Client: The target is a cupin from Bacteroidota.

Target sequence: MIIKDILDQLTLSDRPVARVIRSSPQFKTLIIALKAGMVWPNHKATLPTILIVTEGSVVYKKGDRQVQLNKHDDYQIPVDIIHSLKAEEDSICILIQG

Starting minibinder: MSRDDLLELEVLAQALSFLASGDITFEELEEQVRRKRSSRASRRFYGVFRRLLPRYGGVFERVARRYRRRRRQ

Backbone model:
Amino acid sequence: MIIKDILDQLTLSDRPVARVIRSSPQFKTLIIALKAGMVWPNHKATLPTILIVTEGSVVYKKGDRQVQLNKHDDYQIPVDIIHSLKAEEDSICILIQG
Amino acid sequence: MSRDDLLELEVLAQALSFLASGDITFEELEEQVRRKRSSRASRRFYGVFRRLLPRYGGVFERVARRYRRRRRQ
Repeated sequence: MIIKDILDQLTLSDRPVARVIRSSPQFKTLIIALKAGMVWPNHKATLPTILIVTEGSVVYKKGDRQVQLNKHDDYQIPVDIIHSLKAEEDSICILIQG
Repeated sequence: MSRDDLLELEVLAQALSFLASGDITFEELEEQVRRKRSSRASRRFYGVFRRLLPRYGGVFERVARRYRRRRRQ
């Protein structure tokens, strides 16, 4: 199971794990996993992205603004905006980019 | 995580990918879920998908809507 492999990798990691699980010319689907306290540091999305929180909770930060995203929430991340994600709990998210 | 939790995440990711392809609406996927009960694998997938609907129905609809509009160029 690909999710189990991602979580096993996360156990050994000091940083968030991301894995592309489906890719086509039009979009890709990723899973990202974070232990509580881990940060996906400031970066820009190069494609429009939908973030879905499936386990735990994360905080989306853009400049001085923060949005807490809990289990079952979704959020649209705009292109070319610097942002970060911080896991407040052990978290798993699905991303759809394209 | 339990084995059932892992299966739910895999089914969720697969369903979202189907909707993001833009070839199917959320309503069409629900209808195909109802019709595809001929194999053990199909019944397992669609049983799990049905359990996800109360939690993720809004997400499924928003994803389907976003990608369907993009394909109507």

Consultant: All structures and effects on binding here come from computation rather than measurement.

Client: What do L12A, L16R and R62K do? Binder Leu12 and Leu16 cover target Thr54, Ile94 and Ile96, while Arg62 forms a salt bridge with target Asp74.

Consultant: They are predicted to destabilize the complex greatly, leaving no reliable binding mode. Shrinking one leucine and charging the other probably spoils a hydrophobic patch.

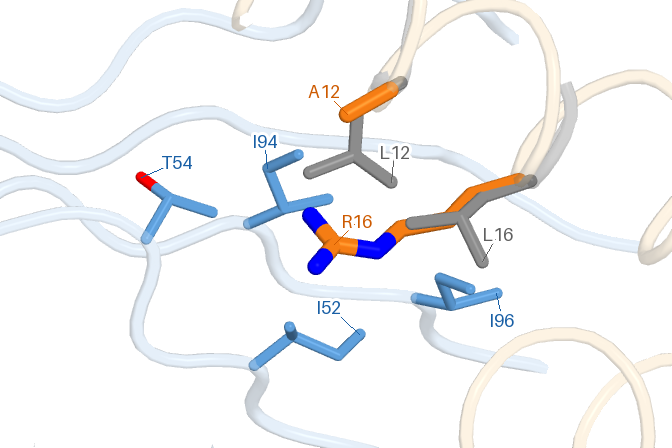
L16R and L12A overlaid on the earlier pose near target Ile94 and Ile96, with old side chains gray, new ones orange and target residues blue. Each close-up shows one of several predicted models, with close polar atoms joined by dashes; the description keeps to bonds found in a majority of the models.

Client: And R66Y with Y67F? Arg66 touches target Pro48 and Ile50, Tyr67 touches Ile96 and Gly98, and both hydrogen-bond to Gly98's backbone.

Consultant: This pair is predicted to stabilize the complex and becomes the parent sequence. Both hydrogen bonds go, but Tyr66 adds target Gln76 and Phe67 adds Ile50. Aromatic packing may suit this largely nonpolar surface.

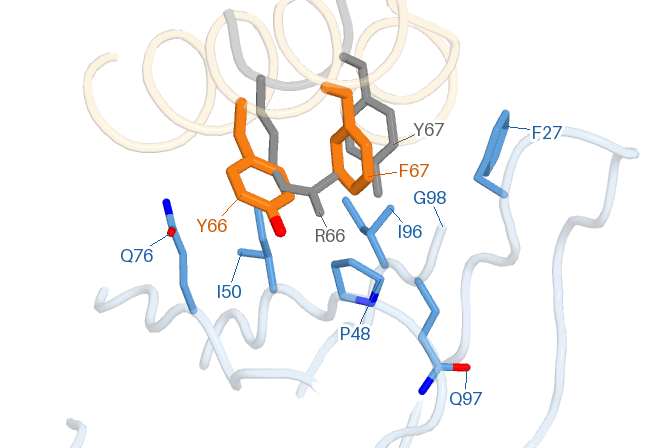
Y67F and R66Y beside target Pro48, Ile50, Gln76, Ile96 and Gly98.

Client: What about L6A and L52V? Leu6 rests on target Met1 and Ile3; Leu52 has no lasting target contact.

Consultant: A large destabilization is predicted. Ala6 loses Ile3 and Val52 stays off the interface, so lost hydrophobic coverage is a plausible cause.

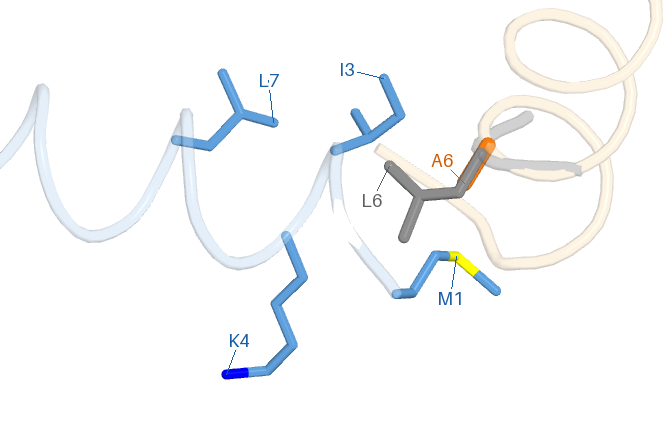
L6A near target Met1 and Ile3.

Client: S17K and A20L? Both original residues touch target Phe27, and Ser17 also meets Arg22 and hydrogen-bonds to Thr29.

Consultant: The complex is predicted to be far less stable, with no dependable placement. Larger side chains may not fit here, and lysine would bring positive charge toward target Arg22.

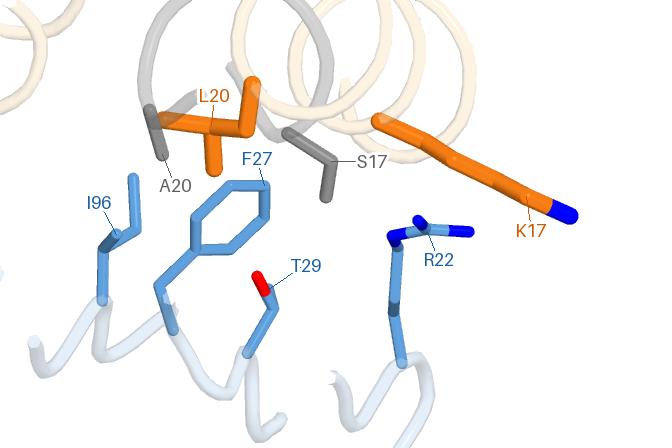
S17K and A20L by target Arg22, Phe27 and Thr29.

Client: How about L6F and S17T, where leucine covers target Met1 and Ile3 and serine bonds to Thr29?

Consultant: They are predicted to destabilize the complex. Phe6 additionally reaches target Lys4 and Leu7, and Thr17 keeps serine's partners, so the contacts don't explain the loss.

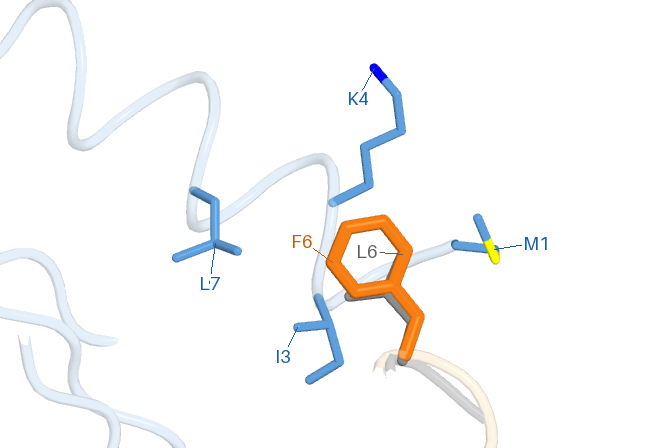
L6F among target Met1, Ile3, Lys4 and Leu7.

Client: Next are M1K and E10V. The binder's Met1 touches target Leu7, Glu55 and Ile92; Glu10 touches target Met1 and Ile3.

Consultant: Predicted stability is essentially unchanged, and the parent sequence stays. Lys1 gives up Ile92 and Val10 keeps only Ile3, suggesting the lost contacts are dispensable or offset.

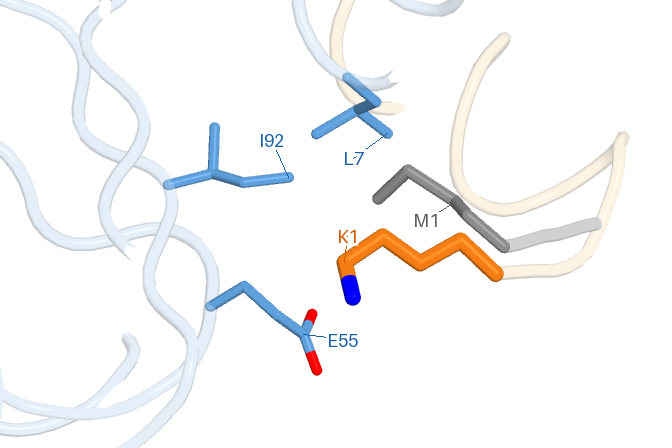
M1K near target Leu7, Glu55 and Ile92.

Client: And L12F with Y56W? Leu12 meets target Ile94, and Tyr56 lies against Ile52 and His72.

Consultant: Destabilization is the prediction. Phe12 adds target Ile52 and Thr54, while Trp56 trades Ile52 for Thr54 and Lys71. Binder Leu9 loses Ile94, hinting that the bigger rings displace neighbors.

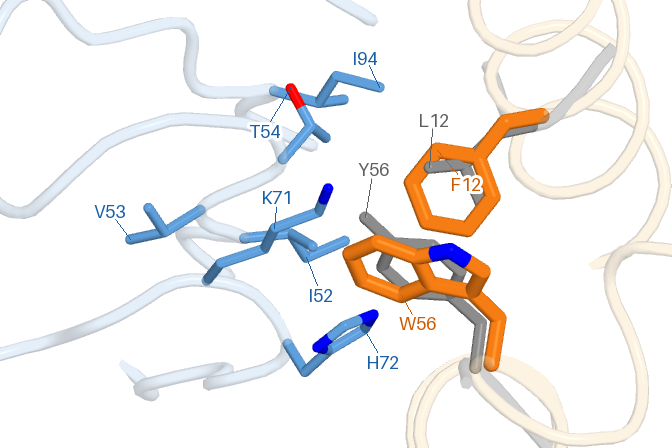
Y56W and L12F around target Ile52, Thr54, Lys71, His72 and Ile94.

Client: L9Q and R62E? Leu9 sits among target Ile3, Thr54, Ile92 and Ile94, and Arg62 pairs with Asp74.

Consultant: These are predicted to destabilize the complex severely. Gln9 hydrogen-bonds to Thr54 but leaves Ile92 and Ile94; Glu62 bonds to target Gln76 but faces Asp74's negative charge. The new bonds apparently cannot offset lost packing and repulsion.

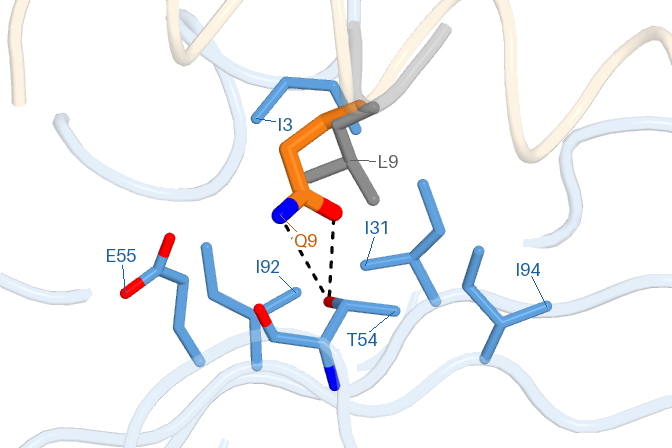
L9Q amid target Ile3, Thr54, Ile92 and Ile94.

Client: What of R3H, L9F and E10S? Arg3 lacks a stable target contact, Leu9 occupies that isoleucine cluster, and Glu10 touches target Met1 and Ile3.

Consultant: Predicted stability falls sharply. Phe9 adds target Ile31, but neither His3 nor Ser10 holds the target, and binder Leu6 loses Ile3. The ring may crowd the cluster, though the serine could also be responsible.

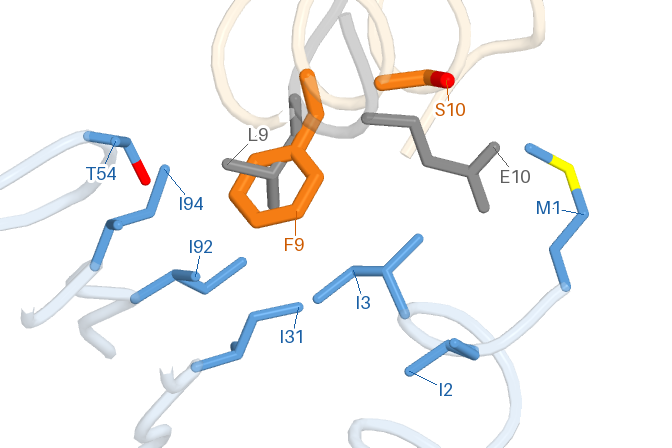
L9F and E10S near target Met1, Ile3, Ile31 and Ile92.

Client: Then L9I, L52A and R55K? Leu9 is in the same cluster, Leu52 is off the interface, and Arg55 touches target His72.

Consultant: The variant is predicted to stabilize the complex and is the new parent sequence. Ile9 keeps target Ile3, Thr54 and Ile92 but not Ile94, Lys55 keeps His72, and Ala52 stays clear. Binder Glu10 gains hydrogen bonds to the backbone of target Ile2 and Ile3, which may help, though no single replacement can be credited.

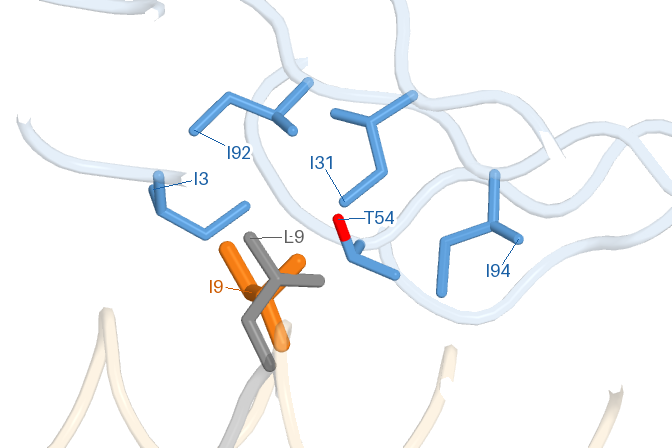
L9I against target Ile3, Thr54 and Ile92.

Client: L12Y and F67H? Leu12 now only grazes target Thr54 and Ile94, while Phe67 contacts Phe27, Ile96 and Gly98.

Consultant: The pair is predicted to destabilize the complex. Tyr12 meets Thr54, but His67 retains only Gly98, probably because a smaller, polar ring covers the hydrophobic residues poorly.

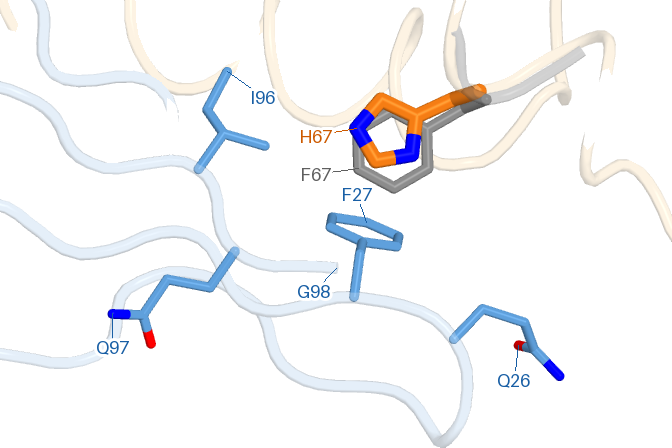
F67H near target Phe27, Ile96 and Gly98.

Client: What about M1H, E10V and R62K? Binder Met1 touches target Glu55 and Ile92, Glu10 bonds to the Ile2 and Ile3 backbone, and Arg62 pairs with Asp74.

Consultant: A less stable complex is predicted. Lys62 preserves the salt bridge, but His1 loses Ile92 and Val10 loses the hydrogen bonds. This parent sequence has those bonds, unlike the earlier one that tolerated valine, which may explain the difference.

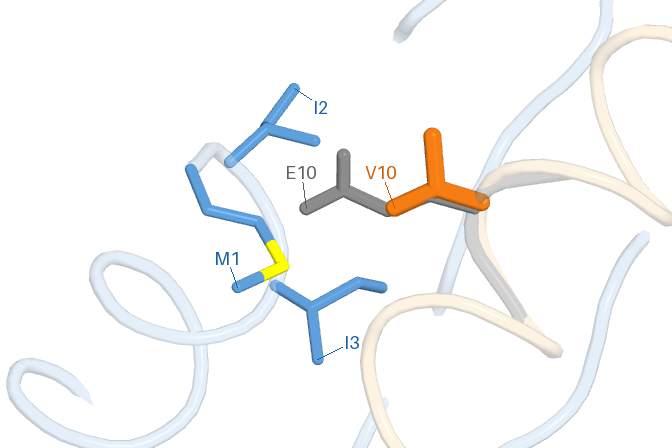
E10V beside target Met1, Ile2 and Ile3.

Client: R3Y, K55R and R62E? The original residues meet target Met1, His72 and Asp74, respectively.

Consultant: Together they are predicted to destabilize the complex strongly. Tyr3 and Arg55 keep their partners, leaving repulsion between Glu62 and target Asp74 the likeliest cause.

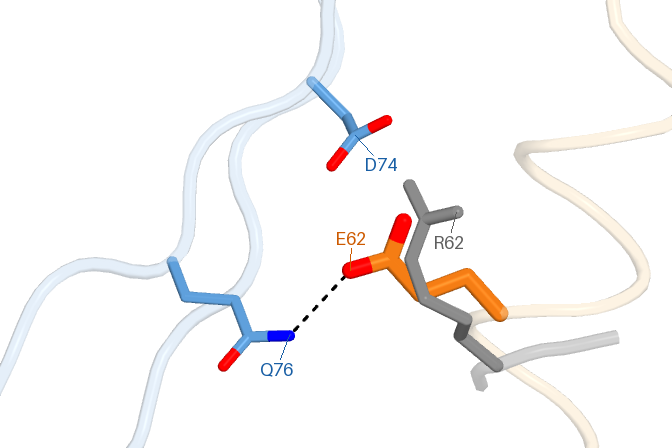
R62E near target Asp74 and Gln76.

Client: And L12A, F18Y and R62E? Leu12 brushes target Thr54 and Ile94, Phe18 brushes Arg22, and Arg62 makes its salt bridge.

Consultant: The predicted destabilization is large. Ala12 and Tyr18 remain marginal, while Glu62 again confronts target Asp74 despite bonding to Gln76. Every variant with this charge reversal fares much worse, although it never appears alone.

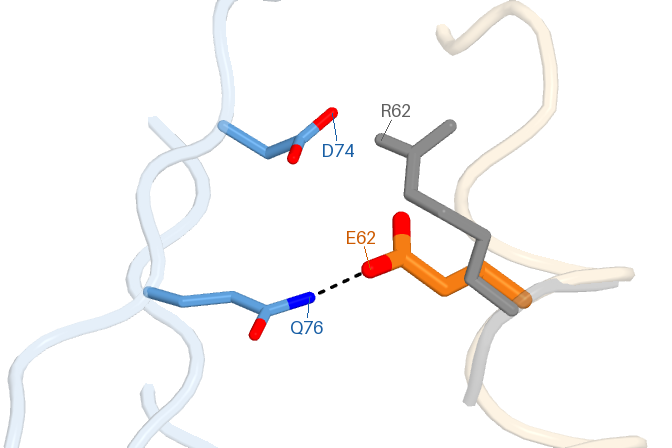
R62E with target Asp74 and Gln76.

Client: E10R, Y56F and V59H? Glu10 holds the target's N-terminal backbone, Tyr56 touches target Ile52, Thr54 and His72, and Val59 touches Ile52 and Asp74.

Consultant: These are predicted to destabilize the complex greatly, and no convincing arrangement emerges. Arginine presumably cannot accept glutamate's hydrogen bonds, and histidine may fit poorly against Ile52.

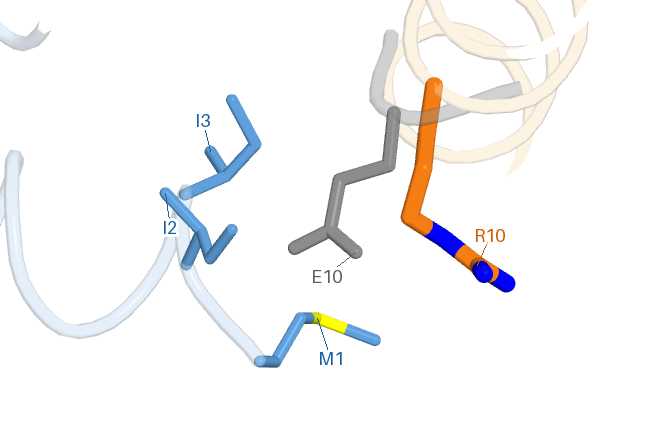
E10R superimposed on the earlier pose by target Met1, Ile2 and Ile3.

Client: What about I9T, K55F and Y56H? Ile9 contacts target Ile3, Thr54 and Ile92, Lys55 touches His72, and Tyr56 spans Ile52, Thr54 and His72.

Consultant: Modelled stability drops steeply. Thr9 loses Ile92, Phe55 hardly reaches His72, and His56 keeps only His72. Smaller, more polar residues at 9 and 56 probably leave hydrophobic surface uncovered.

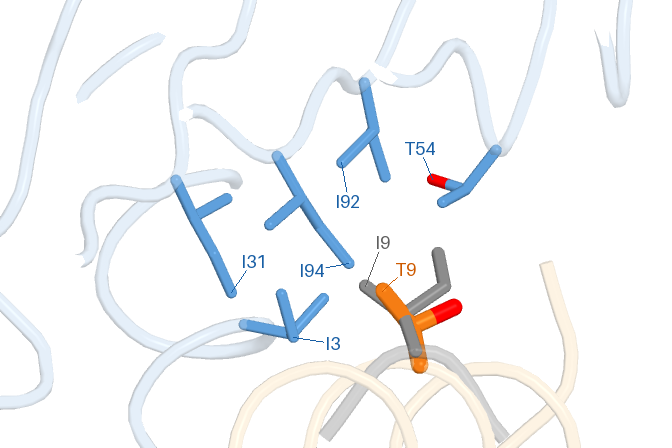
I9T near target Ile3, Thr54 and Ile92.

Client: Which design is best overall?

Consultant: The one carrying L9I, L52A, R55K, R66Y and Y67F, predicted to form a more stable complex than the start.

Final sequence: MSRDDLLEIEVLAQALSFLASGDITFEELEEQVRRKRSSRASRRFYGVFRRALPKYGGVFERVARYFRRRRRQ

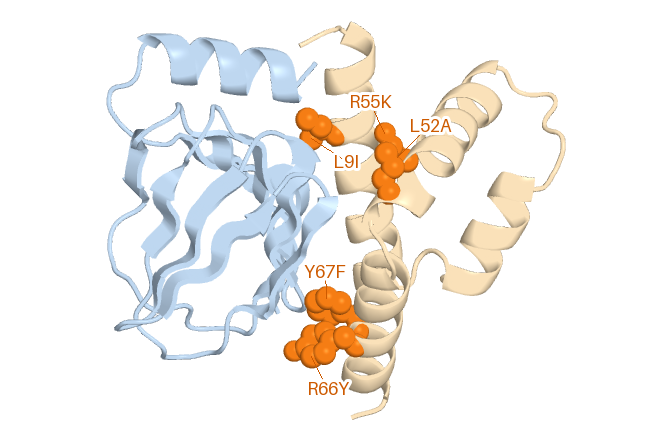
The final complex, with the target pale blue, the binder pale orange and changed side chains as orange spheres.

Client: What does this target want from a binder?

Consultant: The predictions favor hydrophobic coverage of its isoleucine-rich face, though replacements came in groups, so individual roles are inferred. On the binder, that means leucine at 6 and 16, isoleucine or leucine at 9, Tyr56 and Val59 over target Ile52, and aromatic Tyr66 and Phe67 near target Gly98. They also favor small residues at 17 and 20 beside target Phe27, Glu10 bonding to the target's N-terminal backbone, and a positive charge at 62 opposite target Asp74. They disfavor an acid at 62, polar residues at 9 or 16, histidine at 56 or 67, and bulky rings at 6, 9 or 12, even when those add contacts.